Interviewer: The target is the HTH-type transcriptional repressor KstR2 from Thermodesulfobacteriota: MANKNNTRELLLAVATELIYKKGYSGTSIRDVGMKAKMSNSLLYHYFKDKEDILFQIILAESQELLGRLLDIEKRVEDPLDRLKEMFTIHIGHGLKKQSKILVEELNWVTGKRKTTLNSYQQQIYGVYVRQLRSLTEEGRIQGVPPSVAAFSIFGMINWFYKWYKEGGALSTEEVSKALMKVAFYGLMGLEPNNGEV

The starting nanobody is: ELQLVESGGGLVQAGGSLTVSCAASGRTFSTFTMGWSRQAPGKERELVAVIDFDGATEYADTVKGRFTISRDNAKNTLYLQMNSLKPEDTAMYYCAAMGWYFQGFEYWGQGTQVTVSG

Predicted starting complex, target first:
Amino acid sequence: MANKNNTRELLLAVATELIYKKGYSGTSIRDVGMKAKMSNSLLYHYFKDKEDILFQIILAESQELLGRLLDIEKRVEDPLDRLKEMFTIHIGHGLKKQSKILVEELNWVTGKRKTTLNSYQQQIYGVYVRQLRSLTEEGRIQGVPPSVAAFSIFGMINWFYKWYKEGGALSTEEVSKALMKVAFYGLMGLEPNNGEV
Amino acid sequence: ELQLVESGGGLVQAGGSLTVSCAASGRTFSTFTMGWSRQAPGKERELVAVIDFDGATEYADTVKGRFTISRDNAKNTLYLQMNSLKPEDTAMYYCAAMGWYFQGFEYWGQGTQVTVSG
């Protein structure tokens, strides 16, 4: 028997579309049901409430990203090469509607659901900061605390999620290369000399 | 929501030791990356120490070897043990928790004063 729930995944996909277009507050359980051609009672079979739908959308995205980052950490030996692949994958997630929903609607998630999501975000941070600490120990990054370097990388990624629209002047590949160039020359660049920065 | 309250500051002689602590409430403490920052009069805030959710630590060069950050997840408490204190360590010490999006520390306490007399 298949271990996937096609109905649940269909409902999440429909909800993702609606929340992406209309926002969390502008989307109702009935809207999801009508678009999926299912009753409200069937939706409540899969989801406890509207907040649970939003939670599951964000949770699934967080789990997918963490899984891909951890896979890179296993497969790639050099921490700089890891960061390059991780950054590329992470920026690519900016094309997903779930990423916009995360940055725009997270404040609607409360309580234990929010704590669970925070745990995943902390683990994603942990993957990056481990590489930055390794690079610092190897002398390949100087003058920047690894945690601050991680903050800077996440600042670029999270802000990219907010401003980037598909179909604009630059592809995600072009943006990824530009942002990675800024990070590389900033983090791996020359030491400041007297009176310089 | 996460709330942070520092305590344990005070006046200490140069060369002495002091432990400051931070009580966290309102959220699951164990899933947060935590840190200590300090701000001396007329100076910008300085990140002093970080402890990740899994226990890994990071220190500013100015305190490495002298300060130790630790956490007790059962008590929801963060600690900073400060040894070999110098007058330059005089500052308001702030407990912080890393927020969403990891662009920095988002949750801050009110601070506890540490004064090192020489």

Designer: Every structure and every shift in binding here comes from prediction, not measurement.

Interviewer: With residues numbered sequentially along each chain, the first step makes T31N and V50N in the nanobody. What happens?

Designer: The variant ranks far worse than the start, which stays the parent sequence. Thr31 in CDR1 rests against the target's Ser119, and Val50 in CDR2 grazes its Arg133 and Ser147. With both asparagines in place there is no reliable binding model, so the contacts cannot show which replacement is responsible.

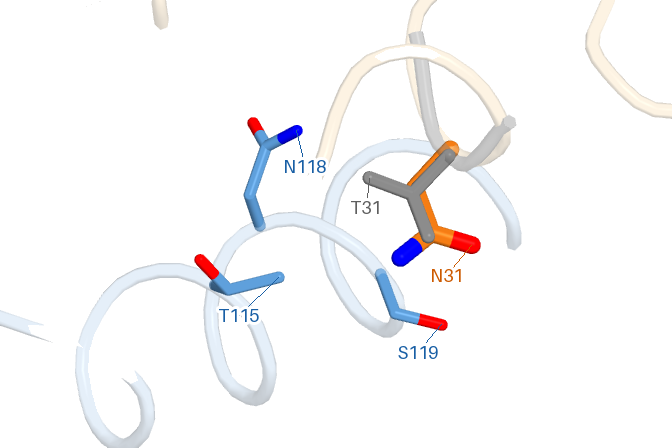
T31N, laid onto the parent's pose, near target Thr115, Asn118 and Ser119, with the old side chain gray, the new one orange and target residues blue. Each close-up shows one of several predicted models, with close polar atoms joined by dashes; the text follows the consensus of the predictions, so the two can differ.

Interviewer: What about F53M together with Y101F?

Designer: The ranking hardly moves, and neither is kept. In CDR2, Phe53 lies against the target's Gln122 and Gln123, while methionine reaches only Gln122. In CDR3, removing the Tyr101 hydroxyl costs a hydrogen bond to the backbone of target Val103. The ring still meets target Leu102 and Val103 and adds Leu106, which may compensate.

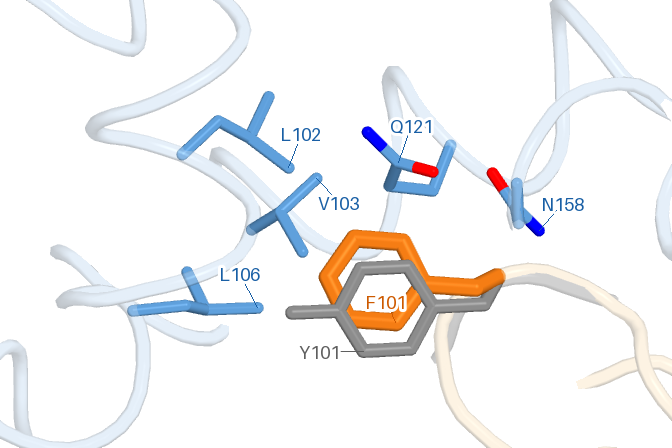
Y101F among target Leu102, Val103, Leu106 and Asn158.

Interviewer: How do F32Y and Q103Y fare as a pair?

Designer: They rank about level with the parent sequence, which stands. Either ring at CDR1 position 32 only brushes the target's Asn118 and Gln122. In CDR3, Tyr103 keeps the contact with target Gly155 and adds Asn158, but the binder's Tyr101 loses its packing against that asparagine, so this may be an even trade.

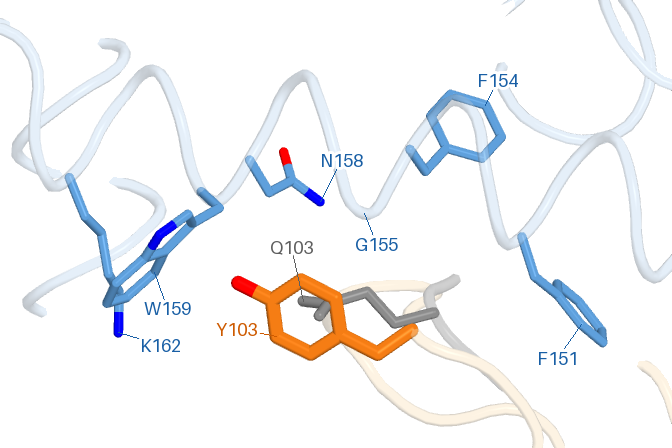
Q103Y near target Phe154, Gly155 and Asn158.

Interviewer: And F102Q, in CDR3?

Designer: This variant is predicted to bind more tightly and becomes the parent sequence. Glutamine keeps the phenylalanine's contacts with target Gln121, Tyr125 and Phe154, giving up Gln122. Its neighbours gain: Tyr101 reaches target Leu106, and Gln103 hydrogen-bonds to target Asn158. A slimmer, more flexible side chain may let the loop settle against these helical residues.

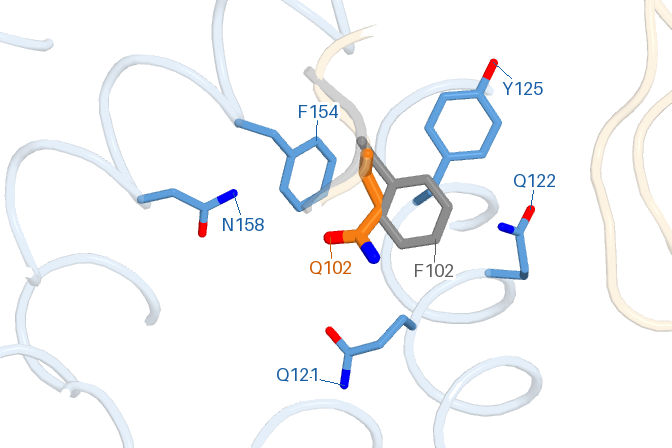
F102Q beside target Gln121, Gln122, Tyr125 and Phe154.

Interviewer: What does F105R do, further along that loop?

Designer: It ranks far lower and is dropped. Phe105 sits against the target's Phe151, whereas the arginine variant cannot be placed with confidence. The likely cost is exchanging a nonpolar contact between aromatic rings for a charged group that prefers water.

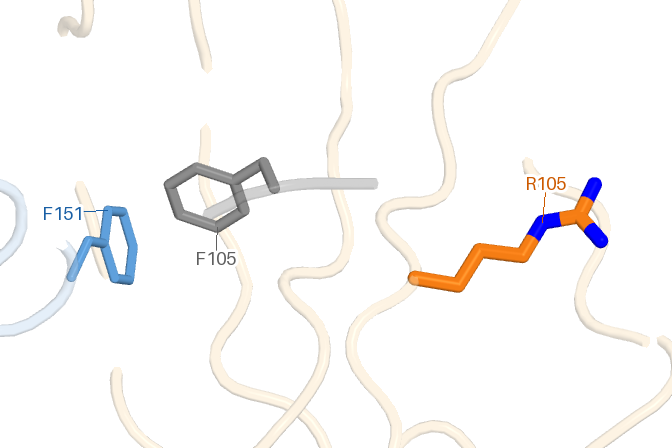
F105R, laid onto the parent's pose, beside target Phe151.

Interviewer: Now Q103Y comes on its own. How does it compare?

Designer: It is predicted to bind more weakly, so glutamine stays. In this parent sequence, Gln103 lies along target Phe154, Gly155 and Asn158 and hydrogen-bonds to Asn158, while tyrosine just skims Asn158. Its earlier neutral result came alongside F32Y and before that bond had formed, so there may now be more to lose.

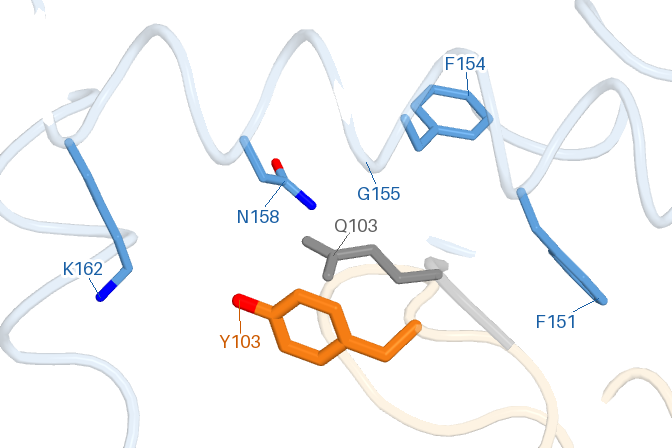
Q103Y with target Phe151, Phe154, Gly155 and Asn158.

Interviewer: What comes of combining F32N and W100I?

Designer: The pair ranks higher, and both enter the parent sequence. Asn32 forms a hydrogen bond to the target's Gln122, which phenylalanine only brushed. In CDR3, Ile100 touches target Leu106, Lys114 and Asn118 just as tryptophan did, suggesting the large ring is unnecessary. The binder's Tyr101 also gains packing against target Leu102 and a hydrogen bond to its backbone. Neither replacement can be credited separately.

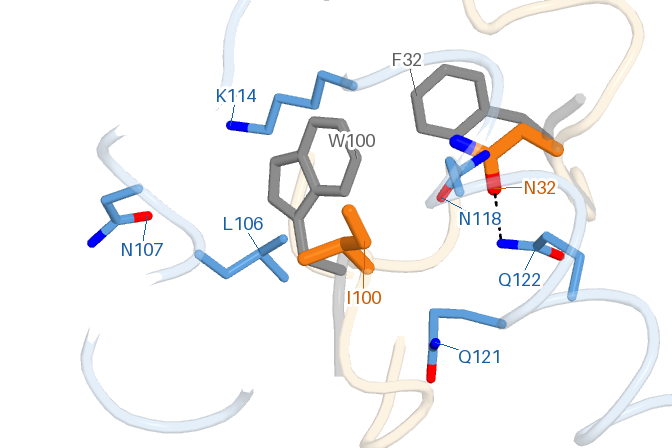
W100I and F32N near target Leu106, Lys114, Asn118 and Gln122.

Interviewer: And Y101F paired with Q103L?

Designer: That ranks worse, leaving the parent sequence unchanged. Phe101 keeps the ring contacts but cannot hydrogen-bond to the backbone of target Leu102 and Val103. Leu103 touches only target Phe154, losing Gly155 and the bond to Asn158. Elsewhere, the binder's Thr31 loses a backbone hydrogen bond to target Asn118, although Ile100 gains contact with target Gln121. Y101F was tolerated in an earlier pair, which casts suspicion on Q103L, but the hydroxyl also does more here than it did then.

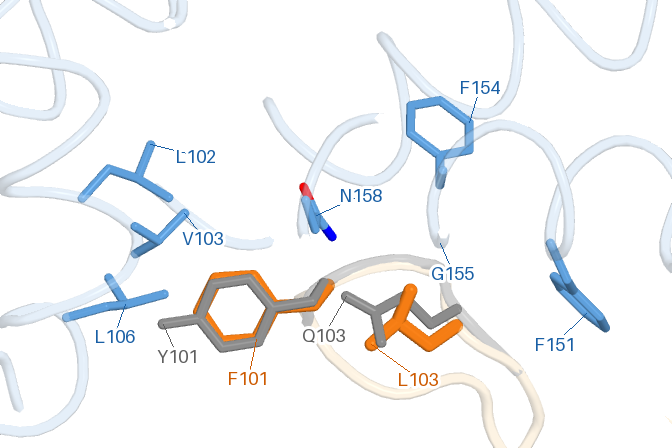
Y101F and Q103L with target Leu102, Val103, Phe154 and Asn158.

Interviewer: How does G104E turn out?

Designer: It ranks far lower and is set aside. Gly104 in CDR3 makes only glancing contact with the target's Phe151, and the glutamate variant has no dependable placement. There may be little room for a side chain, or the loop may need glycine's backbone freedom.

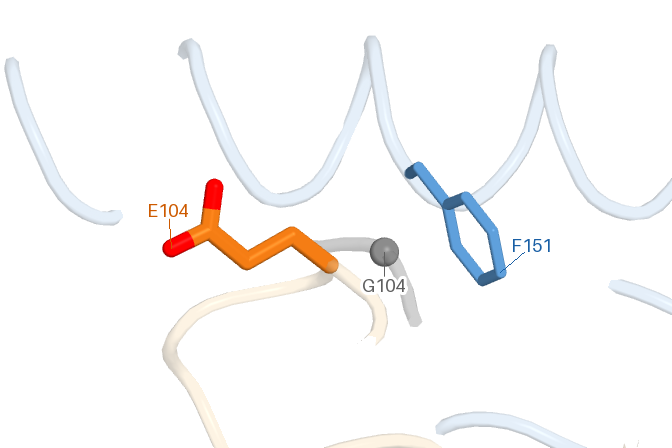
G104E next to target Phe151.

Interviewer: Over in CDR1, what is the effect of T28Y?

Designer: Predicted binding is essentially unchanged, and threonine remains. Thr28 touches the target's Asn118 in the parent sequence, while tyrosine touches Thr115 instead. One contact on the helix seems about as useful as the other.

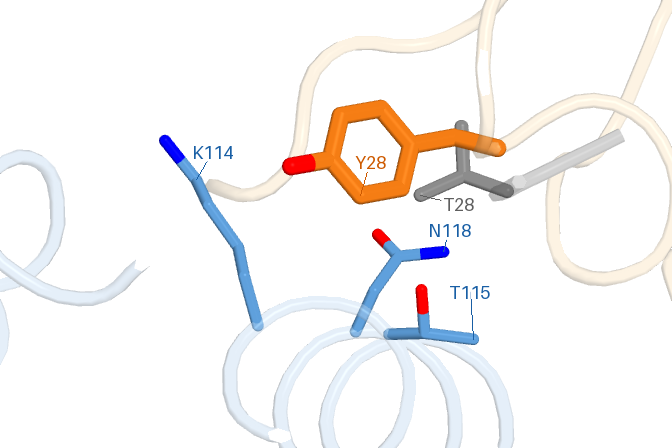
T28Y near target Lys114, Thr115 and Asn118.

Interviewer: What about T33I with G104F?

Designer: Together they rank far worse, and neither carries forward. Thr33 in CDR1 hydrogen-bonds to target Gln122 through both backbone and side chain, and isoleucine lacks the hydroxyl. Phenylalanine puts bulk where glycine lay close to target Phe151. No trustworthy pose emerges, so either or both could be at fault.

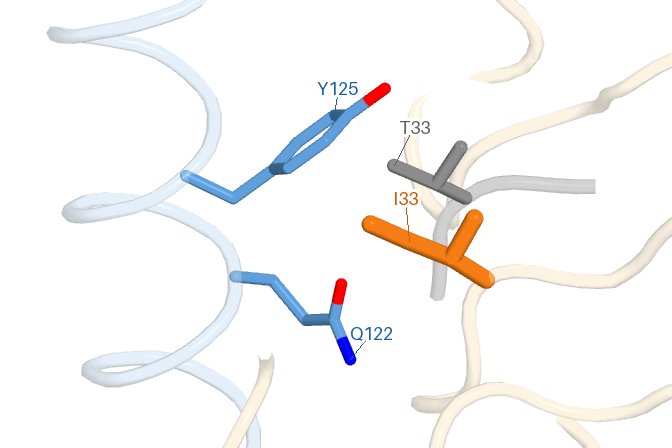
T33I beside target Gln122 and Tyr125.

Interviewer: In CDR2, how does E58L fare?

Designer: It ranks far below the parent sequence and is discarded. Glu58 forms a salt bridge with the target's Arg133, nestles against its Pro146 and Ser147, and hydrogen-bonds to that serine's backbone and side chain. Leucine can supply none of those polar interactions, which probably explains why the variant finds no convincing position.

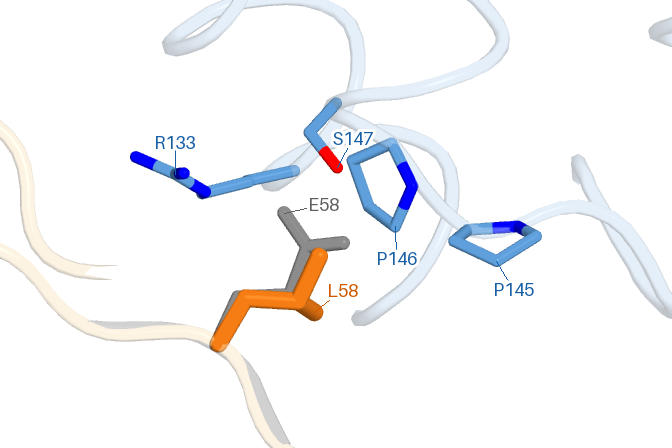
E58L, laid onto the parent's pose, near target Arg133, Pro146 and Ser147.

Interviewer: What happens with M98T and Q102M, both in CDR3?

Designer: The variant is predicted to bind more tightly and takes over as the parent sequence. Met98 lay against target Gln122, Tyr125 and Phe151; threonine keeps Phe151 and hydrogen-bonds to Gln122. Met102 retains the glutamine's contacts with target Gln121, Tyr125 and Phe154 and adds Gln122. The binder's Val50 now presses on target Ser147 and its Ile100 backbone bonds to target Gln121, while Thr31 loses target Ser119 and its backbone bond to Asn118. The replacements may complement each other around Gln122, but their separate shares are unknown.

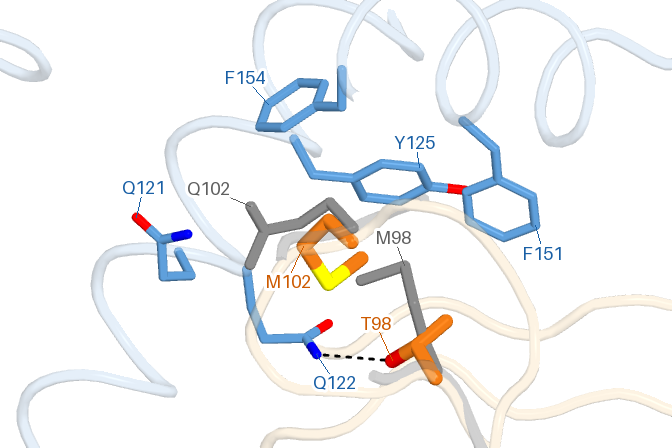
Q102M and M98T among target Gln121, Gln122, Tyr125, Phe151 and Phe154.

Interviewer: And D52A with E58W, in CDR2?

Designer: That variant is predicted to bind far more weakly, so both acidic residues stay. Asp52 and Glu58 each form a salt bridge with the target's Arg133. Alanine makes no lasting contact, and tryptophan keeps target Pro145 and Pro146 but loses Arg133 and Ser147. The binder's Tyr101 also loses its bond to the backbone of target Leu102. Bulk appears to be a poor substitute for charge pairing here.

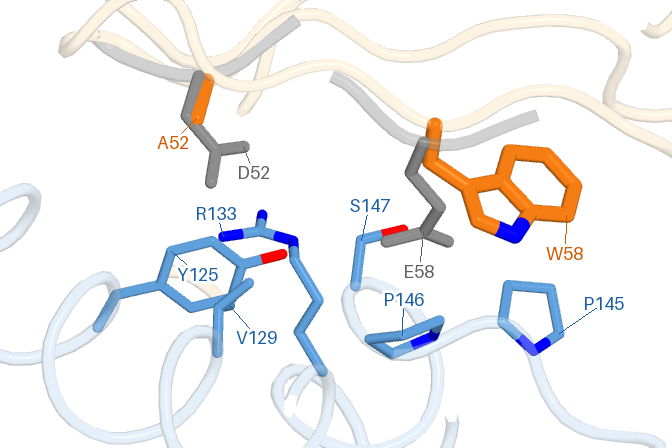
E58W and D52A near target Arg133, Pro145, Pro146 and Ser147.

Interviewer: How do E58V and Q103K compare with the parent sequence?

Designer: They rank far lower and are not adopted. Valine cannot reproduce the bonds from Glu58 to target Arg133 and Ser147, and lysine brings a charge to where Gln103 fits against target Phe154, Gly155 and Asn158. Without a reliable pose the explanation is inferred, though it agrees with E58L alone.

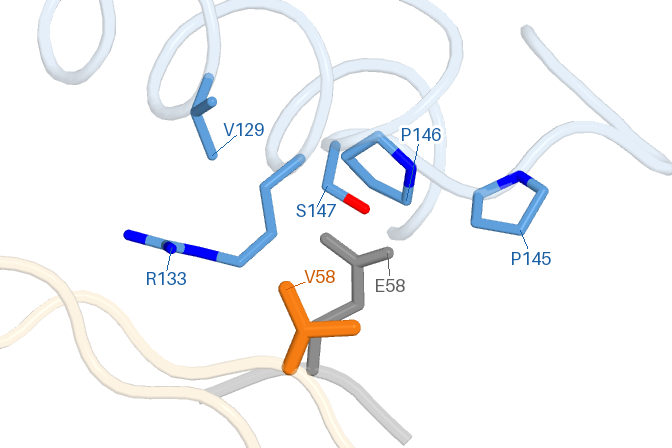
E58V near target Val129, Arg133, Pro146 and Ser147.

Interviewer: Which design ranks highest overall?

Designer: The one carrying F32N, M98T, W100I and F102M, which ranks far better than the start and has a confidently predicted interface: ELQLVESGGGLVQAGGSLTVSCAASGRTFSTNTMGWSRQAPGKERELVAVIDFDGATEYADTVKGRFTISRDNAKNTLYLQMNSLKPEDTAMYYCAATGIYMQGFEYWGQGTQVTVSG

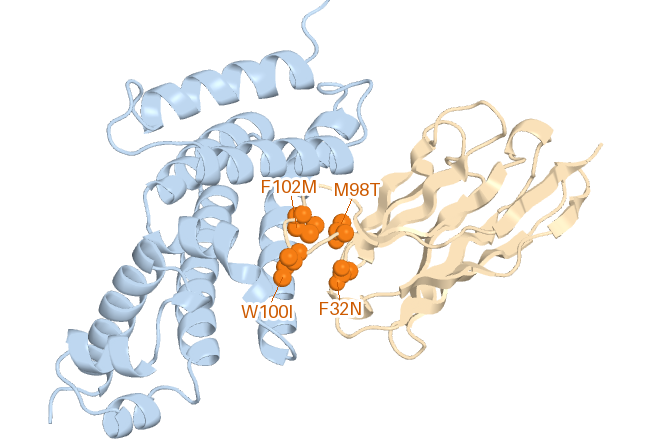
The whole final complex, with the target pale blue, the binder pale orange and side chains that differ from the start as orange spheres.

Interviewer: So what does this target want from a binder?

Designer: The predictions favor acidic residues at binder positions 52 and 58, facing the target's Arg133. The evidence is firmest for Glu58, which also bonds to target Ser147. Around target Asn118 and Gln122, they favor small hydrogen-bonding side chains, namely the binder's Thr31, Asn32, Thr33 and Thr98, though each of those positions changes only in a pair.

In CDR3, they favor a flexible glutamine or methionine at 102, Gln103 against target Asn158, and Phe105 against target Phe151. Isoleucine appears sufficient at 100. An aromatic ring at 101 covers the target's nonpolar patch around Val103 and Leu106, with tyrosine adding hydrogen bonds to the target's backbone.

They weigh against nonpolar replacements at 58, arginine at 105, displacing Gln103 once it bonds to Asn158, larger residues in place of Gly104, and asparagines at 31 and 50 together.